# Substitutions in a minibinder against a Brachyspira PepSY-like protein

The target was the putative beta-lactamase-inhibitor-like PepSY-like domain-containing protein from Brachyspira.

Target sequence: MTNSLNLFIKITPSQLPENIRRFIASNYSKAKIVYIDKVKDQYEIKLSNGTYINFDKNGAWNYISSDDKLSENILPKTIASKIKNIMKKYNNAYVFEISKRIEFYRIRLTNSLEICIKNNGQLIIA

Starting minibinder: MLEFVVTDEDGEKVFAVEAPDHDAAMPRLREQLIEHGPDRRFRLYDPDIGEWFAIRAFQNLPA

All structures and binding effects here were computed rather than measured, and only experiments could confirm them.

## Trial 1: R30->T/I55->T

With R30->T/I55->T in place, predicted binding was about the same as for the starting design, which remained the incumbent. Binder I55, on strand 4, had packed against target S112 and L113, whereas threonine hydrogen-bonded to the S112 backbone. That bond may have offset the lost packing. Position 30, on binder helix 1, only grazed target S112 with either side chain.

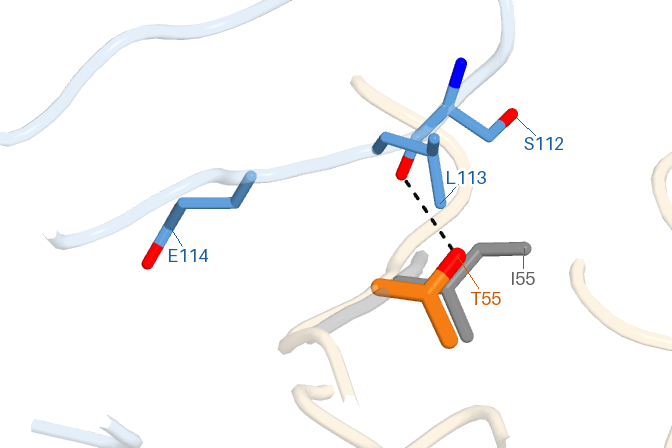
I55->T near target S112, L113 and E114, with the old side chain gray, the new one orange and target residues blue. The close-ups each come from a single predicted structure, whose polar contacts are dashed; the text counts only contacts that most of the models share.

## Trial 2: M26->L/F53->R

M26->L/F53->R was predicted to make a far looser binder than the incumbent. M26 on helix 1 had touched target N111, and F53 on strand 4 had rested against target L113 and I115. The variant could not be placed reliably. Putting a charge against those hydrophobic residues was a plausible cause, although neither substitution was tested alone.

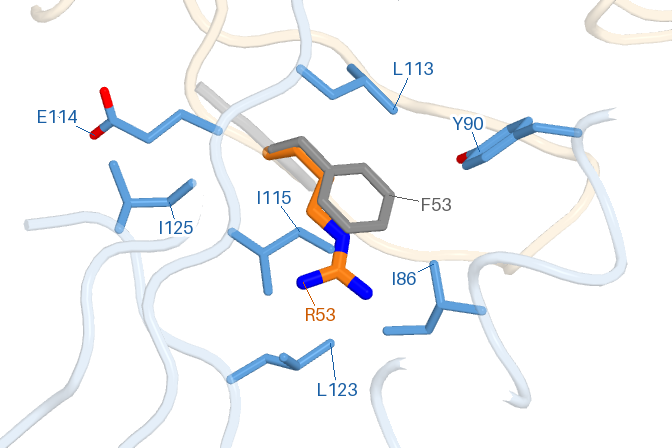
F53->R overlaid on the earlier pose, near target I86, L113 and I115.

## Trial 3: L2->P/D23->R

Per the model, L2->P/D23->R probably lowered affinity, and the binding geometry became uncertain. Binder D23, on helix 1, had packed against target Y90 and N91 and hydrogen-bonded to the N91 backbone and side chain, an arrangement a long arginine might not reproduce. Binder L2 had no consistent target contact, but proline could have disturbed strand 1.

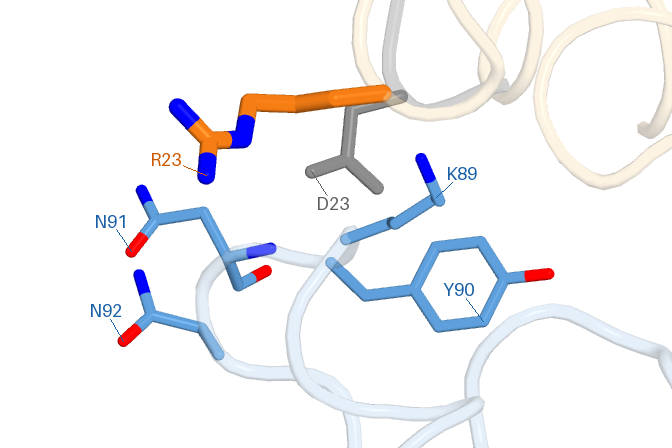
D23->R beside target K89, Y90, N91 and N92.

## Trial 4: D23->R/I49->E

The D23->R/I49->E variant's predicted affinity decreased sharply, with no dependable pose. Besides replacing the aspartate that bonded to target N91, it put a charge at binder loop position 49, where isoleucine had leaned on target K89 and Y90. The nearby lysine evidently offered no rescue, though each substitution's share of the loss was unresolved.

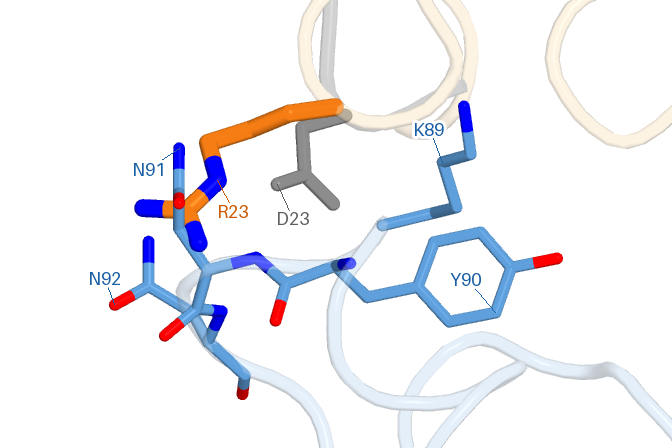
D23->R superimposed on the earlier pose, with target K89, Y90, N91 and N92.

## Trial 5: R30->E/A54->Y

My reading of the prediction was that R30->E/A54->Y weakened binding. Tyrosine on strand 4 kept alanine's backbone pairing and packing with target E114, reached target C116, I125 and A126, and hydrogen-bonded to the A126 backbone. Binder position 30 still only brushed target S112.

Elsewhere, gains included a salt bridge from binder R56 to target E114. However, binder H22 and R41 lost hydrogen bonds to target N111 and A126, respectively, and binder D23 came off target Y90. Those losses may have outweighed the gains, but the contacts gave no clear explanation.

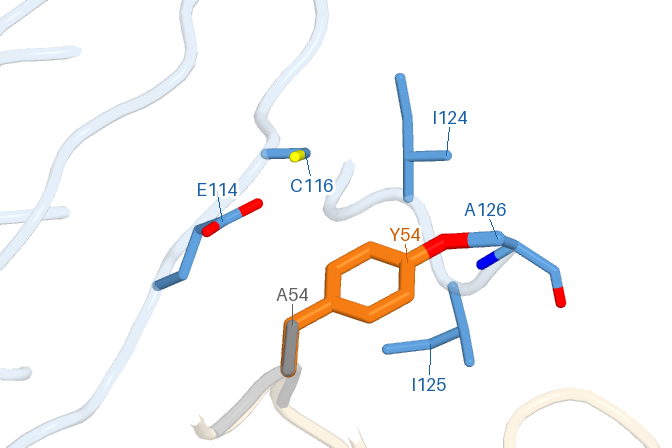
A54->Y among target E114, C116, I125 and A126.

## Trial 6: R56->E

With R56->E in place, modelled binding was far weaker than for the incumbent. This binder loop arginine had bonded to target S112 through its backbone while sitting near the like-charged target R108. Reversing the charge looked favorable on paper, yet no trustworthy pose emerged. One possibility was repulsion from target E114, which R56 had reached in trial 5.

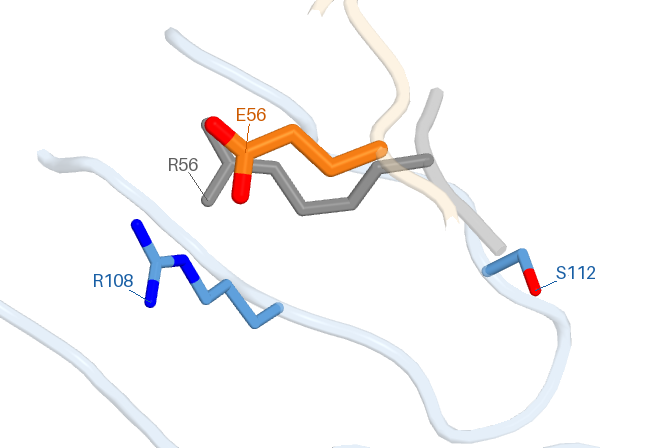
R56->E laid over the earlier pose, beside target R108 and S112.

## Trial 7: D23->V/F53->S

D23->V/F53->S likely made the binder much looser, according to a prediction that left its placement uncertain. Valine could not supply aspartate's side-chain hydrogen bonds to target N91, and serine was presumably too small and polar to cover target L113 and I115 as phenylalanine had. Either loss could have been responsible.

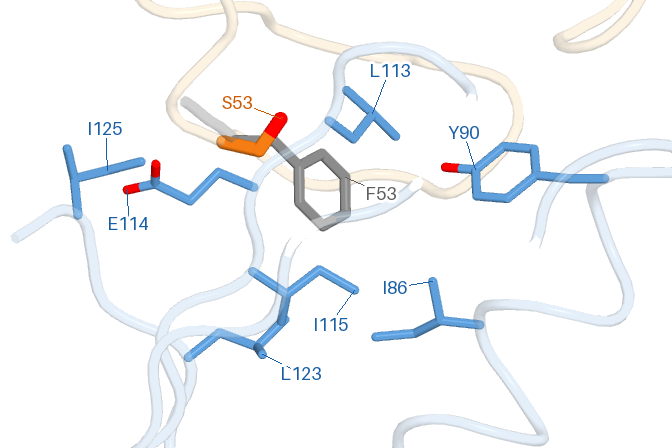
F53->S overlaid on the earlier pose, facing target I86, L113 and I115.

## Trial 8: I49->V

Per the model, I49->V probably boosted affinity, and this variant became the incumbent. Valine packed against target K89 and Y90 just as isoleucine had, while binder H22 lost its hydrogen bond to target N111 and binder E51 left target L123. The smaller hydrophobic residue may have sat more comfortably in the loop, but the contacts did not explain the gain.

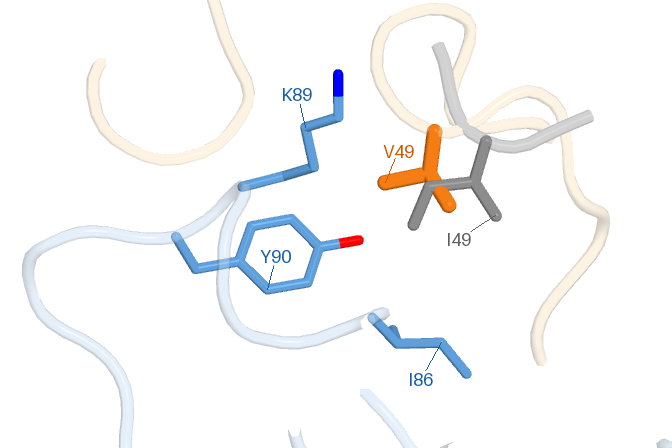
I49->V next to target I86, K89 and Y90.

## Trial 9: F58->Y

The F58->Y variant's computed affinity decreased. In the incumbent, this binder loop phenylalanine lay against target F96, R108, S112, L113 and E114. Tyrosine gave up L113 and E114, perhaps because accommodating its hydroxyl shifted the ring. Other changes included a lost hydrogen bond from binder N60 to target E97 and a gained salt bridge from binder R41 to target E114.

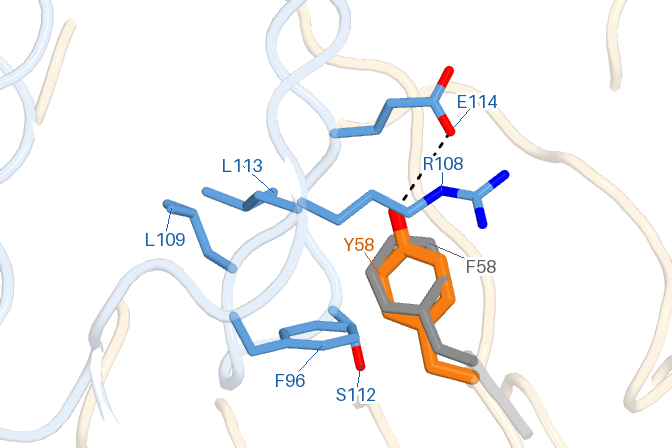
F58->Y with target F96, R108, S112, L113 and E114.

## Trial 10: R43->W/F53->Y

Going by the prediction, my guess was that R43->W/F53->Y greatly weakened binding. Binder R43, on strand 3, had contacted target I125, and binder F53 had covered target I86, L113 and I115. The variant had no reliable placement. Burying a hydroxyl on that hydrophobic patch could have been costly, as could fitting in the bulky tryptophan.

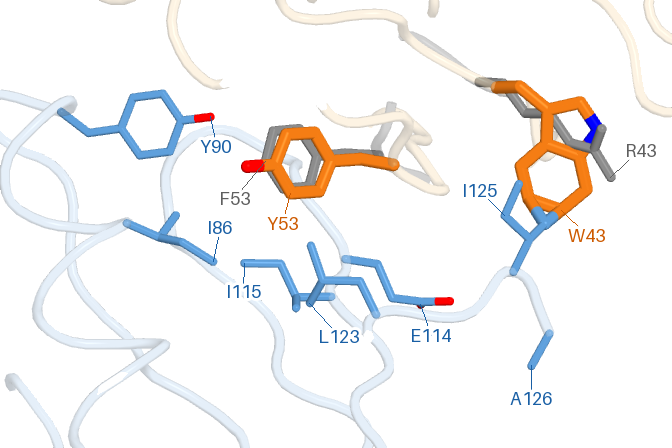
R43->W/F53->Y near target I86, I115, L123 and I125.

## Trial 11: F58->Q

With F58->Q in place, binding was predicted to be weaker than for the incumbent. Glutamine only skimmed target R108, giving up the ring's broad contact with target F96 and its neighbors. Binder A54 also stopped packing against target E114. The neutral amide apparently offered no strong interaction in exchange for the aromatic surface.

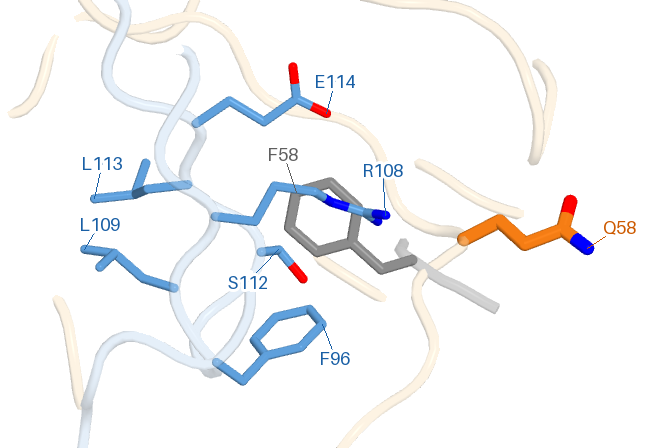
F58->Q near target F96, R108, S112 and L113.

## Trial 12: I55->N

I55->N was expected to give a far looser binder, and no convincing pose was found. Isoleucine had lain against target S112 and L113. Since threonine had been tolerated in trial 1, polarity alone seemed an insufficient explanation. Isoleucine and threonine are both beta-branched and favor strands, so asparagine may have unsettled the strand that paired with the target.

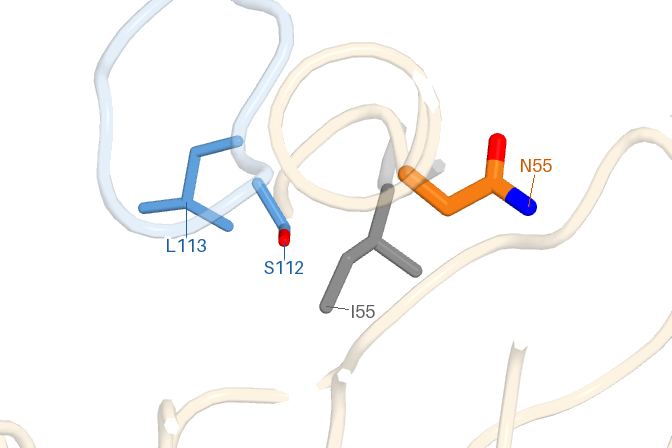
I55->N superimposed on the earlier pose, beside target S112 and L113.

## Trial 13: D46->A/N60->D

Per the model, D46->A/N60->D probably lowered affinity severely, leaving the pose unresolved. Binder D46 on strand 3 had hydrogen-bonded to target Y90, and binder N60, in a loop, to target E97. Alanine removed a hydrogen-bond acceptor, while aspartate replaced a donor with a negative charge near a glutamate. Both were plausible liabilities.

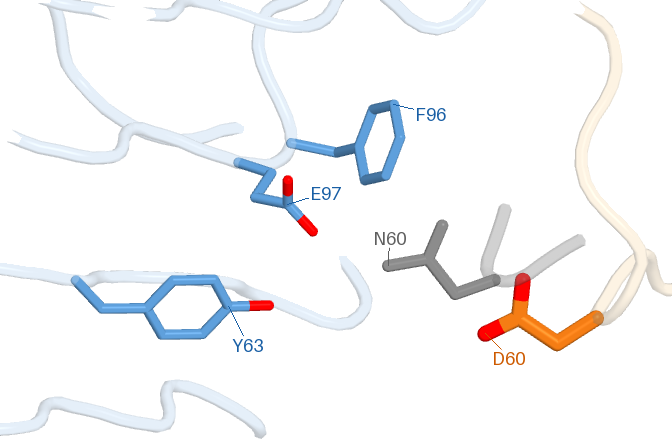
N60->D laid over the earlier pose, with target Y63, F96 and E97.

## Trial 14: H22->F/M26->F

The H22->F/M26->F variant's predicted affinity increased, and both helix 1 substitutions joined V49 in the incumbent. F22 kept histidine's contacts with target Y90, N111 and L113, while F26 retained target N111 but not S112. Binder R41 gained a salt bridge to target E114, and binder V49 left target Y90. A more hydrophobic ring at position 22 may have suited Y90 and L113, but neither substitution could be credited separately.

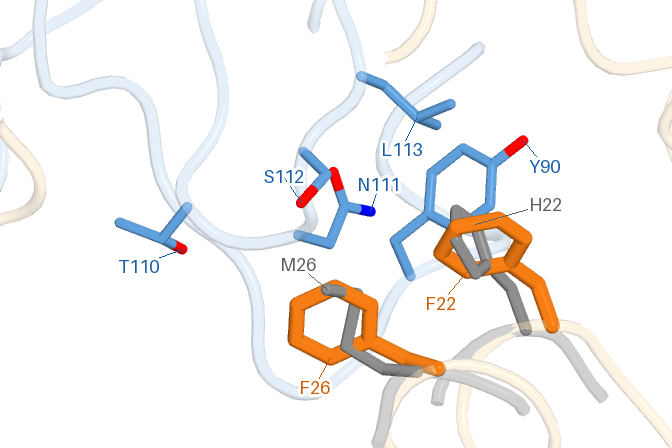
H22->F/M26->F against target Y90, N111, S112 and L113.

## Trial 15: E51->K/F53->V

I took the prediction to mean that E51->K/F53->V weakened binding drastically. On binder strand 4, E51 had touched target L123 and F53 had spanned target I86, L113 and I115. The variant's position was uncertain. Valine was hydrophobic but probably too short to replace the ring, although the charge reversal could also have contributed.

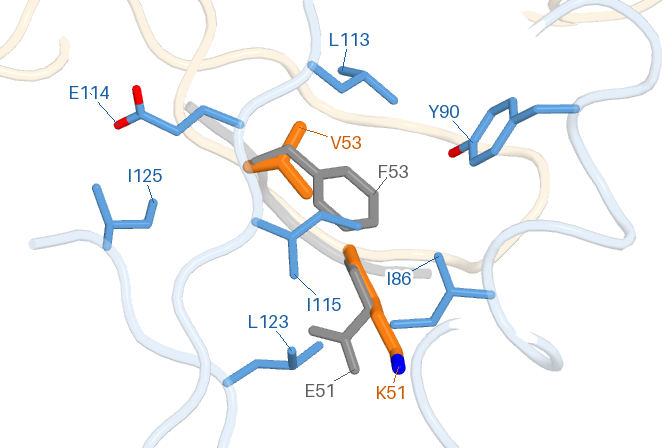
E51->K/F53->V overlaid on the earlier pose, near target I86, L113, I115 and L123.

## Trial 16: D23->E

With D23->E in place, computed binding was far weaker than for the incumbent. Aspartate had packed against target Y90 and hydrogen-bonded to the target N91 backbone, whereas glutamate packed and bonded with target N92 instead. Binder F58 also lost target L113, and binder N60 its bond to target E97, though binder R56 gained a salt bridge to target E114. With the charge unchanged, side-chain length seemed decisive.

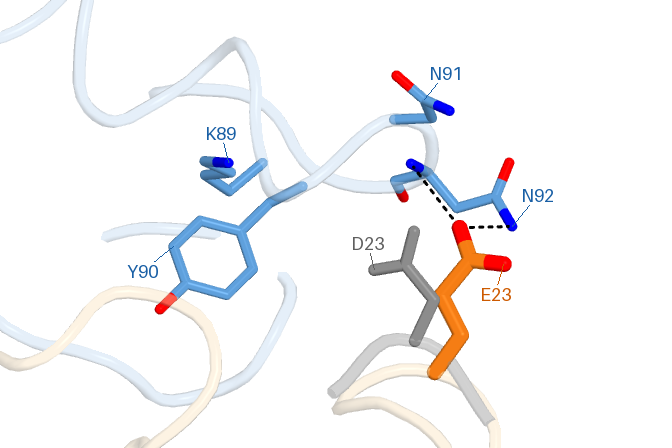
D23->E beside target Y90, N91 and N92.

## Trial 17: F26->Y/F58->D

F26->Y/F58->D was predicted to make a tighter binder, and both substitutions were kept. Binder Y26 held on to target N111 and added packing and a hydrogen bond with target S112. Binder D58 exchanged aromatic packing for a salt bridge to target R108, something neither tyrosine nor glutamine could offer there. Together these gains may have outweighed the lost bond from binder N60 to target E97 and the approach of binder R41 to target R106, but their separate effects were unknown.

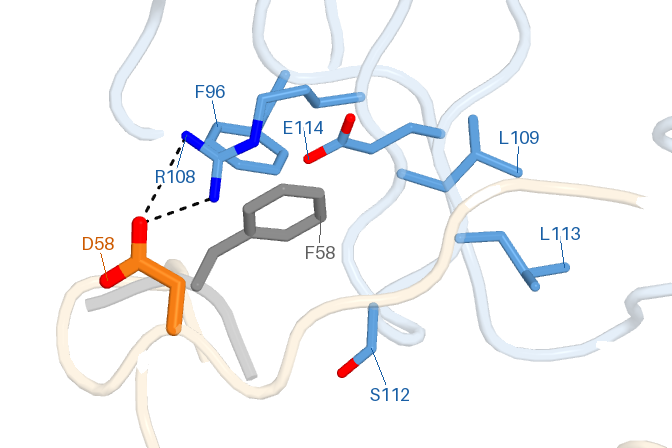
F58->D with target F96, R108, S112 and E114.

## What the predictions favored

The best design came from trial 17 and carried H22->F/M26->Y/I49->V/F58->D. It was predicted to bind far better than the start, with a confidently modelled interface.

Final sequence: MLEFVVTDEDGEKVFAVEAPDFDAAYPRLREQLIEHGPDRRFRLYDPDVGEWFAIRADQNLPA

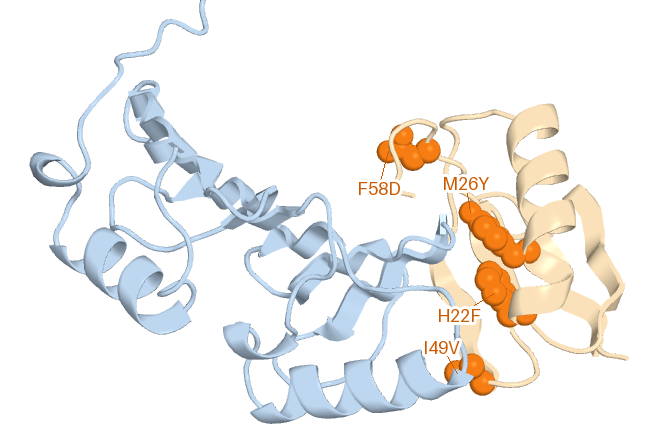
The final complex, with the target pale blue, the binder pale orange and side chains that differ from the start as orange spheres.

The predictions favored a binder whose A54 and R56 paired backbone to backbone with target E114 and S112. Alongside that pairing, they favored a beta-branched residue at binder position 55 and phenylalanine at 53, covering target I86, L113 and I115. Every replacement of F53 fared far worse, though each came with another substitution.

On binder helix 1, the preference was for a short aspartate at 23 to meet target N91, with phenylalanine at 22 and tyrosine at 26 around target N111. Nearby, the best design had a small hydrophobic V49 against target K89 and retained D46 bonded to target Y90. Binder position 58 seemed to need either phenylalanine's broad packing or, at least alongside Y26, an aspartate paired with target R108.

The clearest binder changes to avoid, each predicted to be harmful alone, were glutamate at 23 or 56, asparagine at 55, and tyrosine or glutamine at 58. Neither chemical similarity nor extra contact reliably signalled better predicted binding.